Q: The target is a Rap1a immunity protein domain-containing protein from Methylophaga: MKHYIKTLLLLVLYSAVVVAEDEPDKQCLQISSLTGDYFAQRLEGKTMGEMQQATPPEFMHTEFFKVIDLAINLAFTFPESQTEEQVEQAVYDNCLQHKDH

The starting nanobody is: EVQLVESGGGLVQPGGSLRLSCAASGFLIRLNRMSWVRQAPGKGLEWIGRINLLGITSYNPSLKSLVTISRDNSKNTLYLQMNSLRAEDTATYYCATLGFSSAYGGNDYWGQGTTVTVSS

A model of the two together, with the target as the first chain:
């Protein structure tokens, strides 16, 4: 079982690399994964201010800071009853819809 | 190509501490969500925690007081610090990248693992 599971996971990883041309939207993936990470911290009791203060200085005053700020704010718009995965999927889907308009 | 190589495992006495390393090549860990996972003999995979590109960490609540994930971006290396080790911490420890699909804790690439044995 352990060897079979490990071998199966390695094969799946190789397959994903080979078909990278149809990869998810990178910008939408970035905002969704960041929002999920901040949502997890919110569930642990961290405040928006604590998350803002923890932003590494090298990202302050960059274009990427706008993505960080948006992710923090989005993490507080979801019900705490949702999972990280549900939040990430919702943000990703909404990001794609926004680009279509 | 993409490779993850864990090291630092071995035999350690109960109550001891150990730091595992995961050397990455073929991609930058500073741009990626990185995870540690372990598998004890005869048991399933157990998620330990992760660190994202901003340095934000998240941990399995049952392990949170015993482990710390960190990284050195200049060495492209991920670390797992483990303290107050117990016999039940005997396992093979893997580093991995997280994929988009989180329905099963999806990881894109895995290392071969390093074995930690906690025994007197």
């Amino acid at each position: 079982m352990k060897h079979y599971i490990k071998t199966l996971l390695l094969l799946v990883l190789y397959s994903a690399v080979v078909v990278a041309e149809d990869e998810p939207d990178k910008q939408c993936l970035q905002i969704s994964s960041l929002t999920g990470d901040y949502f997890a911290q919110r569930l642990e009791g961290k405040t928006m201010g604590e998350m803002q203060q923890a932003t590494p200085p090298e990202f302050m005053h960059t274009e990427f800071f706008k993505v960080i700020d948006l992710a923090i704010n989005l993490a507080f718009t979801f019900p705490e009853s949702q999972t990280e995965e549900q939040v990430e999927q919702a943000v990703y889907d909404n990001c794609l819809q926004h680009k279509d308009h | 190509e993409v490779q993850l190589v864990e090291s630092g495992g071995g035999l350690v006495q109960p109550g001891g501490s150990l730091r595992l390393s995961c050397a990455a090549s073929g991609f930058l860990i500073r741009l990626n969500r990185m995870s540690w996972v372990r598998q004890a003999p005869g048991k399933g995979l157990e998620w330990i925690g992760r660190i994202n590109l901003l340095g934000i960490t998240s941990y399995n609540p049952s392990l949170k007081s015993l482990v710390t994930i960190s990284r050195d971006n200049s060495k492209n290396t991920l670390y797992l610090q483990m303290n107050s080790l117990r016999a039940e911490d005997t396992a093979t420890y893997y580093c991995a990248t997280l994929g988009f699909s989180s329905a099963y804790g999806g990881n894109d690439y895995w290392g071969q693992g390093t074995t930690v044995t906690v025994s007197s």

A: Every structure and outcome here is a computed prediction, with no binding measured.

Q: Numbering each chain sequentially, how does a candidate with asparagine in place of both Ser102 and Asp108, in the binder's CDR3, compare with the start?

A: It is predicted to bind about as well, so the start remains the working design. Ser102 only grazes the target's Glu85, and neither Asp108 nor either asparagine makes a lasting contact, although the pose shifts.

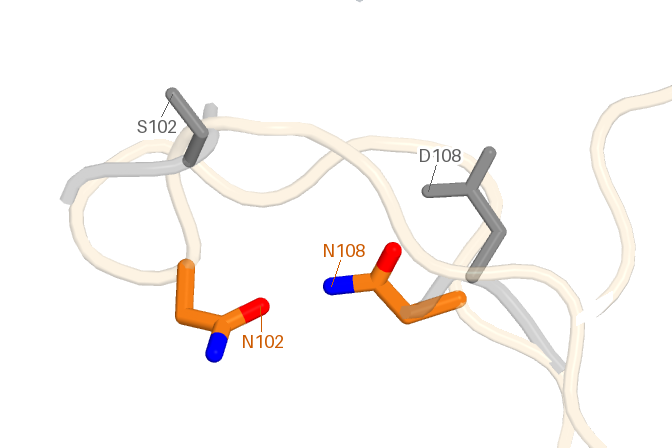
Asparagine in place of Ser102 and Asp108, with old side chains gray, new ones orange and no target residue (blue elsewhere) close enough to draw. Dashes in these pictures mark polar contacts in a single prediction; the description keeps to bonds found in a majority of the models.

Q: True or false: valine in place of Asp108 would outperform the working design.

A: False, it is predicted to underperform, with no reliable pose. Asp108 has no stable partner on the target, so contacts don't explain the drop.

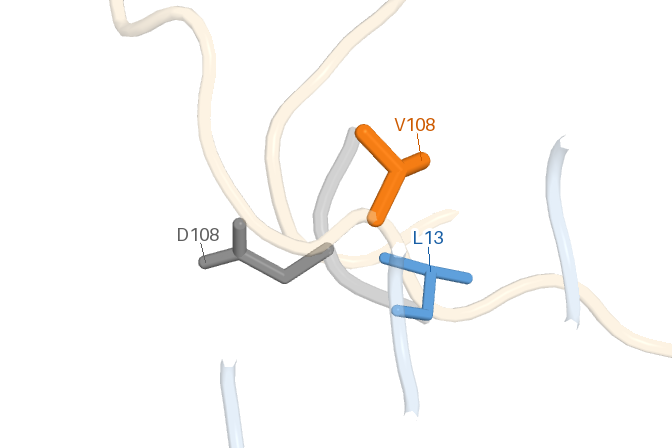
Valine in place of Asp108, overlaid on the earlier pose, with target Leu13.

Q: Will the target be bound less tightly with alanine in place of Ser101 in CDR3?

A: No, about equally tightly in the prediction. Neither residue holds a contact with the target, and the change is set aside.

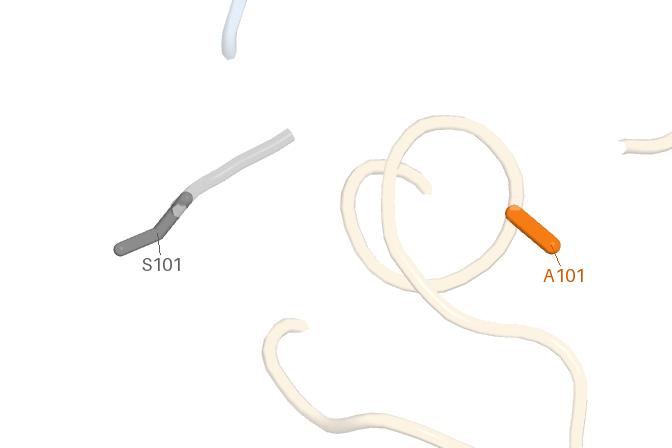
Alanine in place of Ser101, with no target residue close enough to draw.

Q: Is lysine in place of Arg33, in CDR1, likely to reinforce the interaction?

A: No, it is predicted to leave it much as is, so arginine stays. Arg33 forms salt bridges with the target's Asp37 and Glu88. In a shifted pose, lysine pairs with Glu84 and Glu88, so keeping the positive charge seems sufficient here.

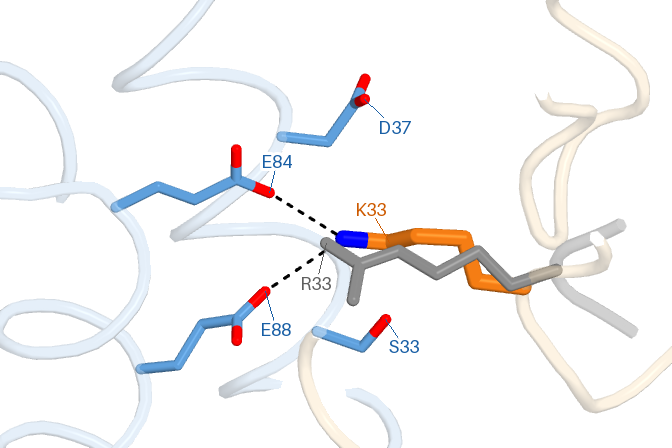
Lysine in place of Arg33, with target Ser33, Asp37, Glu84 and Glu88.

Q: How does the candidate with leucine in place of Phe100, in CDR3, bind?

A: Its predicted binding roughly matches the working design's, and Phe100 stays. The ring rests against the target's Leu29 and Tyr92, while leucine reaches only Leu29. A smaller hydrophobic side chain apparently serves.

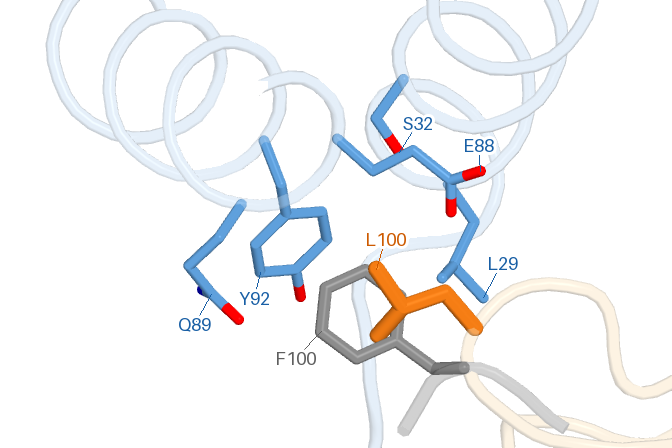
Leucine in place of Phe100, with target residues including Leu29 and Tyr92.

Q: True or false: arginine in place of Asn52 plus aspartate in place of Leu54, both in CDR2, would outperform the working design.

A: False, it is expected to underperform, and no dependable pose emerges. Asn52 hydrogen-bonds to the target's Asp37, and Leu54 nestles among its Leu34, Tyr38, Pro56, Phe59 and Ile68. Burying a charge in that hydrophobic patch is plausibly costly, but either change could be responsible.

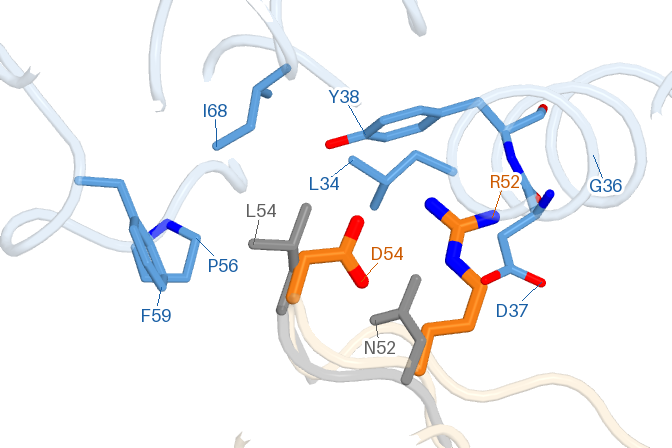
Arginine in place of Asn52 and aspartate in place of Leu54, overlaid on the earlier pose, with target residues including Leu34, Asp37 and Phe59.

Q: Will the target be bound less tightly with alanine in place of Ser101 and serine in place of Gly105, both in CDR3?

A: No, more tightly in the prediction, and both enter the working design. Neither old residue has a steady contact; afterwards the pose shifts, Ala101 still has none, and Ser105 just brushes the target's Pro24. Since alanine alone ties, Ser105 seems to matter, perhaps by shaping the loop together with Ala101.

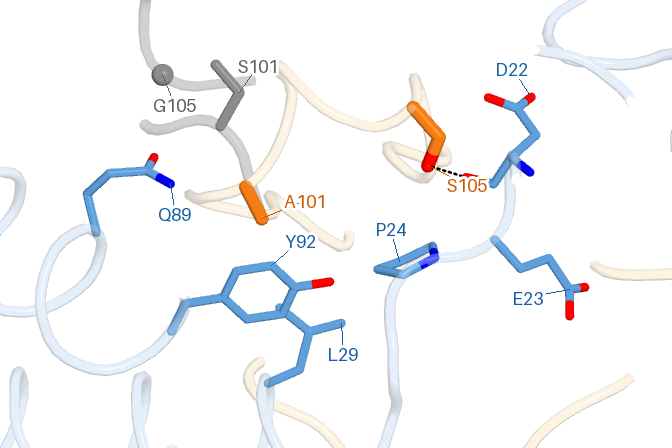
Alanine in place of Ser101 and serine in place of Gly105, with target residues including Pro24, Leu29 and Tyr92.

Q: Is valine in place of Arg50, in CDR2, likely to reinforce the interaction?

A: No, it is predicted to undermine it severely, leaving the pose uncertain. Arg50 forms salt bridges with the target's Asp37 and Glu84, which short, uncharged valine cannot supply.

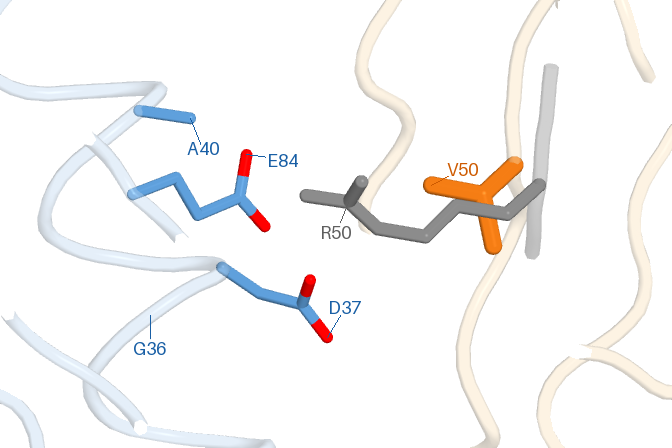
Valine in place of Arg50, with target Gly36, Asp37, Ala40 and Glu84.

Q: How does lysine in place of Arg33 compare now that the working design has changed?

A: It is predicted to bind more weakly. Arg33 now pairs with the target's Asp37, Glu84 and Glu88 and hydrogen-bonds to the backbone of target Ser33. Lysine loses Asp37 and that hydrogen bond, and as the pose moves, the binder's Leu54 and Ile56 leave target Tyr38. Arginine's broad guanidinium group seems to offer more than charge in this setting.

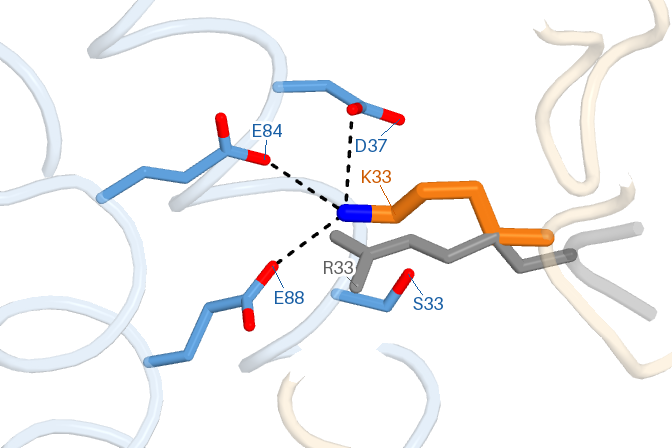
Lysine in place of Arg33, with target Ser33, Asp37, Glu84 and Glu88.

Q: True or false: serine in place of Arg33 plus asparagine in place of CDR2's Leu53 would outperform the working design.

A: False, it is predicted to fall far short, without a trustworthy pose. Serine cannot replace Arg33's salt bridges, and polar asparagine is an unlikely match for the target's Leu34 and Phe64, where Leu53 sits. Their shares of the loss can't be separated.

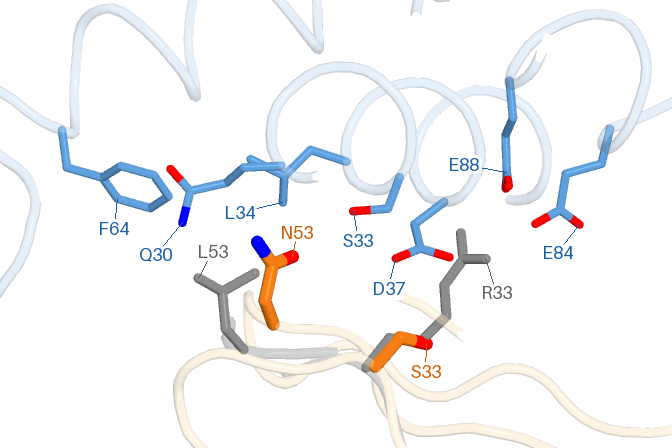
Serine in place of Arg33 and asparagine in place of Leu53, overlaid on the earlier pose, with target residues including Asp37, Phe64 and Glu88.

Q: Will the target be bound less tightly with serine in place of Gly99 in CDR3?

A: No, modelled binding is tighter, and Ser99 is kept. Glycine makes no lasting contact, whereas serine lies against the target's Leu29, perhaps filling a small gap. In the adjusted pose, the binder's Ala101 gains a backbone hydrogen bond to target Glu88, while Phe100 loses contact with that glutamate.

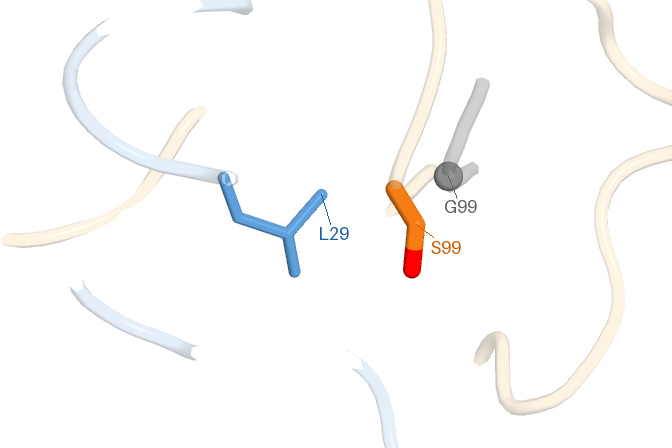
Serine in place of Gly99, with target Leu29.

Q: Are threonine in place of Leu53 and valine in place of Leu54 likely to reinforce the interaction?

A: No, together they are predicted to weaken it greatly. Leu53 presses against the target's Phe64, but threonine only skims Leu34, Phe59 and Phe64. Valine keeps Leu54's partners except target Tyr38. The shorter side chains probably fill this hydrophobic patch poorly, though neither change is isolated.

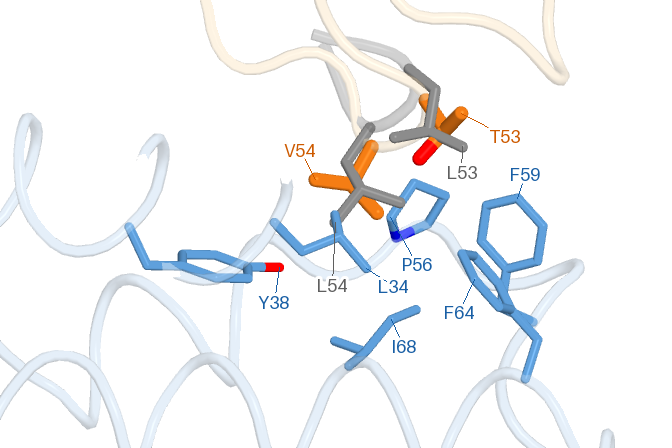
Threonine in place of Leu53 and valine in place of Leu54, with target residues including Leu34, Tyr38 and Phe64.

Q: How does the candidate with glycine in place of Ser102 bind?

A: It is predicted to bind more tightly and becomes the working design. Ser102 by now leans on the target's Glu85, which glycine hardly reaches, but the pose shifts and the binder's Asn107 gains contact with target Glu23. Glycine's flexibility may let CDR3 settle better.

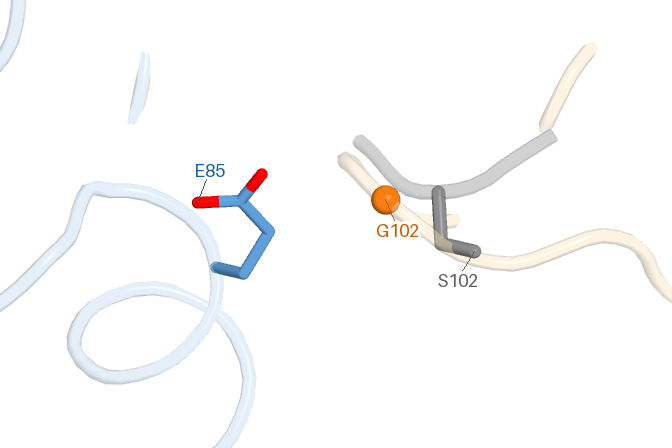
Glycine in place of Ser102, with target Glu85.

Q: True or false: methionine in place of Asn107, in CDR3, would outperform the working design.

A: False, it is expected to underperform by a wide margin. Asn107 hydrogen-bonds to the backbone of the target's Asp22 and lies along Glu23 and Pro24. Methionine keeps only Pro24, which the binder's Tyr104 now also meets. That target loop appears to favor a polar partner.

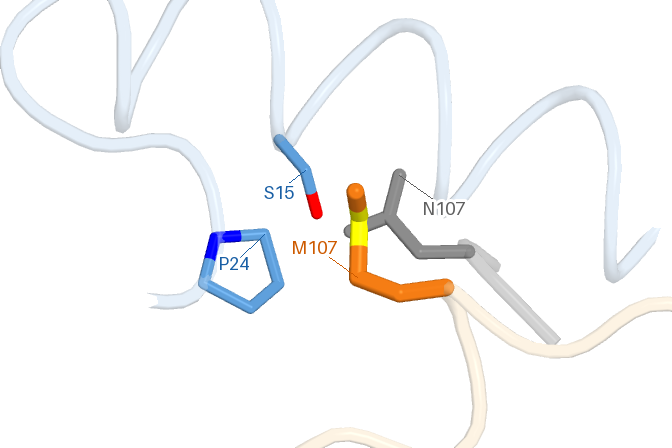
Methionine in place of Asn107, with target Ser15 and Pro24.

Q: Will the target be bound less tightly with leucine in place of Ser99 and arginine in place of Ala101?

A: Yes, less tightly, by prediction. Leucine reaches the target's Pro24 as well as Leu29, and arginine forms a salt bridge with Glu85, where alanine simply rests. But Ala101's backbone hydrogen bond to target Glu88 goes, as do Arg33's bond to target Ser33 and Asn107's contact with target Glu23. The combined bulk may displace the binder.

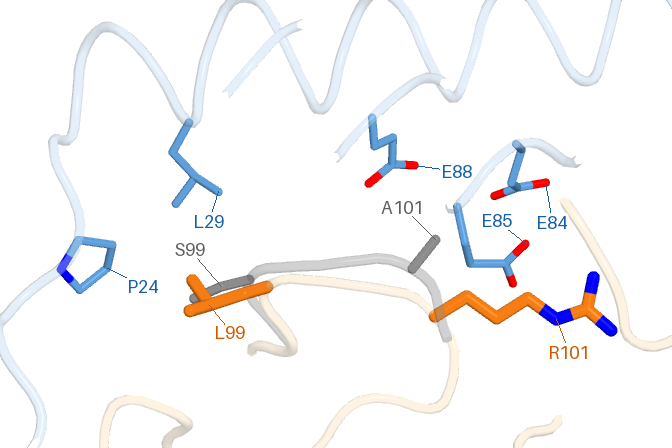
Leucine in place of Ser99 and arginine in place of Ala101, with target residues including Leu29, Glu85 and Glu88.

Q: Is methionine in place of Leu54 likely to reinforce the interaction?

A: No, it is predicted to undermine it. Methionine retains the target's Pro56, Phe59 and Ile68 but loses Leu34 and Tyr38, suggesting that leucine's branched shape matters along with its hydrophobicity.

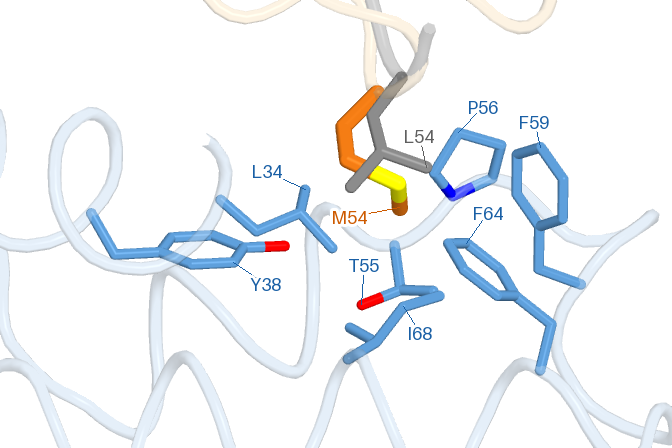
Methionine in place of Leu54, with target residues including Leu34, Tyr38 and Phe59.

Q: How does the candidate with aspartate in place of Ser58, in CDR2, bind?

A: It is predicted to bind far more weakly. Serine lightly touches the target's Ala40 and Glu84, while aspartate puts a negative charge near its Glu44. Repulsion may drive the accompanying shift, in which Leu53 trades target Leu34 and Phe64 for Gln30, and Leu54 loses target Tyr38.

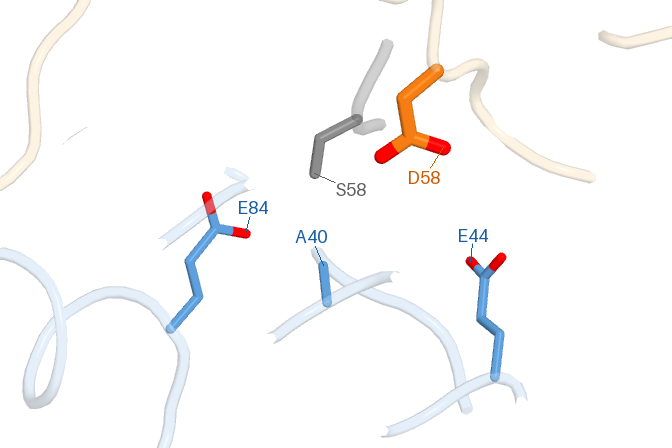
Aspartate in place of Ser58, with target Ala40, Glu44 and Glu84.

Q: Which candidate is best overall?

A: The one carrying Ser99, Ala101, Gly102 and Ser105, which is predicted to bind far better than the start, with a confidently modelled interface: EVQLVESGGGLVQPGGSLRLSCAASGFLIRLNRMSWVRQAPGKGLEWIGRINLLGITSYNPSLKSLVTISRDNSKNTLYLQMNSLRAEDTATYYCATLSFAGAYSGNDYWGQGTTVTVSS

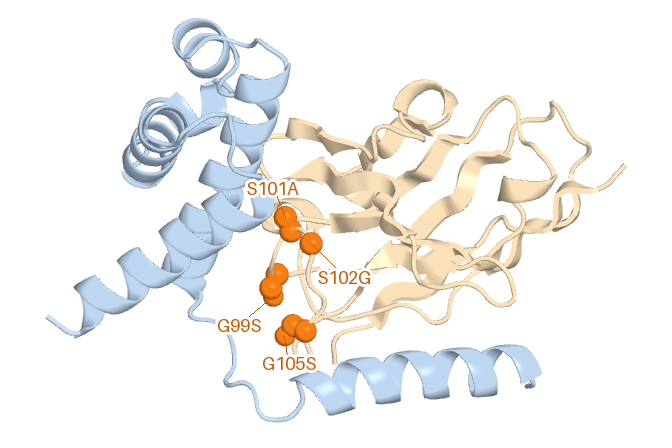
The final complex, with the target pale blue, the binder pale orange and side chains that differ from the start as orange spheres.

Q: What does this target want from a binder?

A: The predictions favor positive and polar groups facing its acidic helices: Arg33 and Arg50 toward the target's Asp37, Glu84 and Glu88, with Asn52 bonding to Asp37 and framework Lys64 pairing with Glu44. They also favor Leu53, Leu54 and Ile56 on the target's hydrophobic surface around Leu34, Tyr38 and Phe64.

In CDR3, they favor small residues at 99, 101 and 102, serine at 105, a hydrophobic side chain at 100 against target Leu29, and Asn107 bonding to the target's backbone. They argue against removing the arginines, shortening or reshaping the CDR2 leucines, putting an acid at 58, enlarging 99 and 101 together, or making 107 or 108 hydrophobic.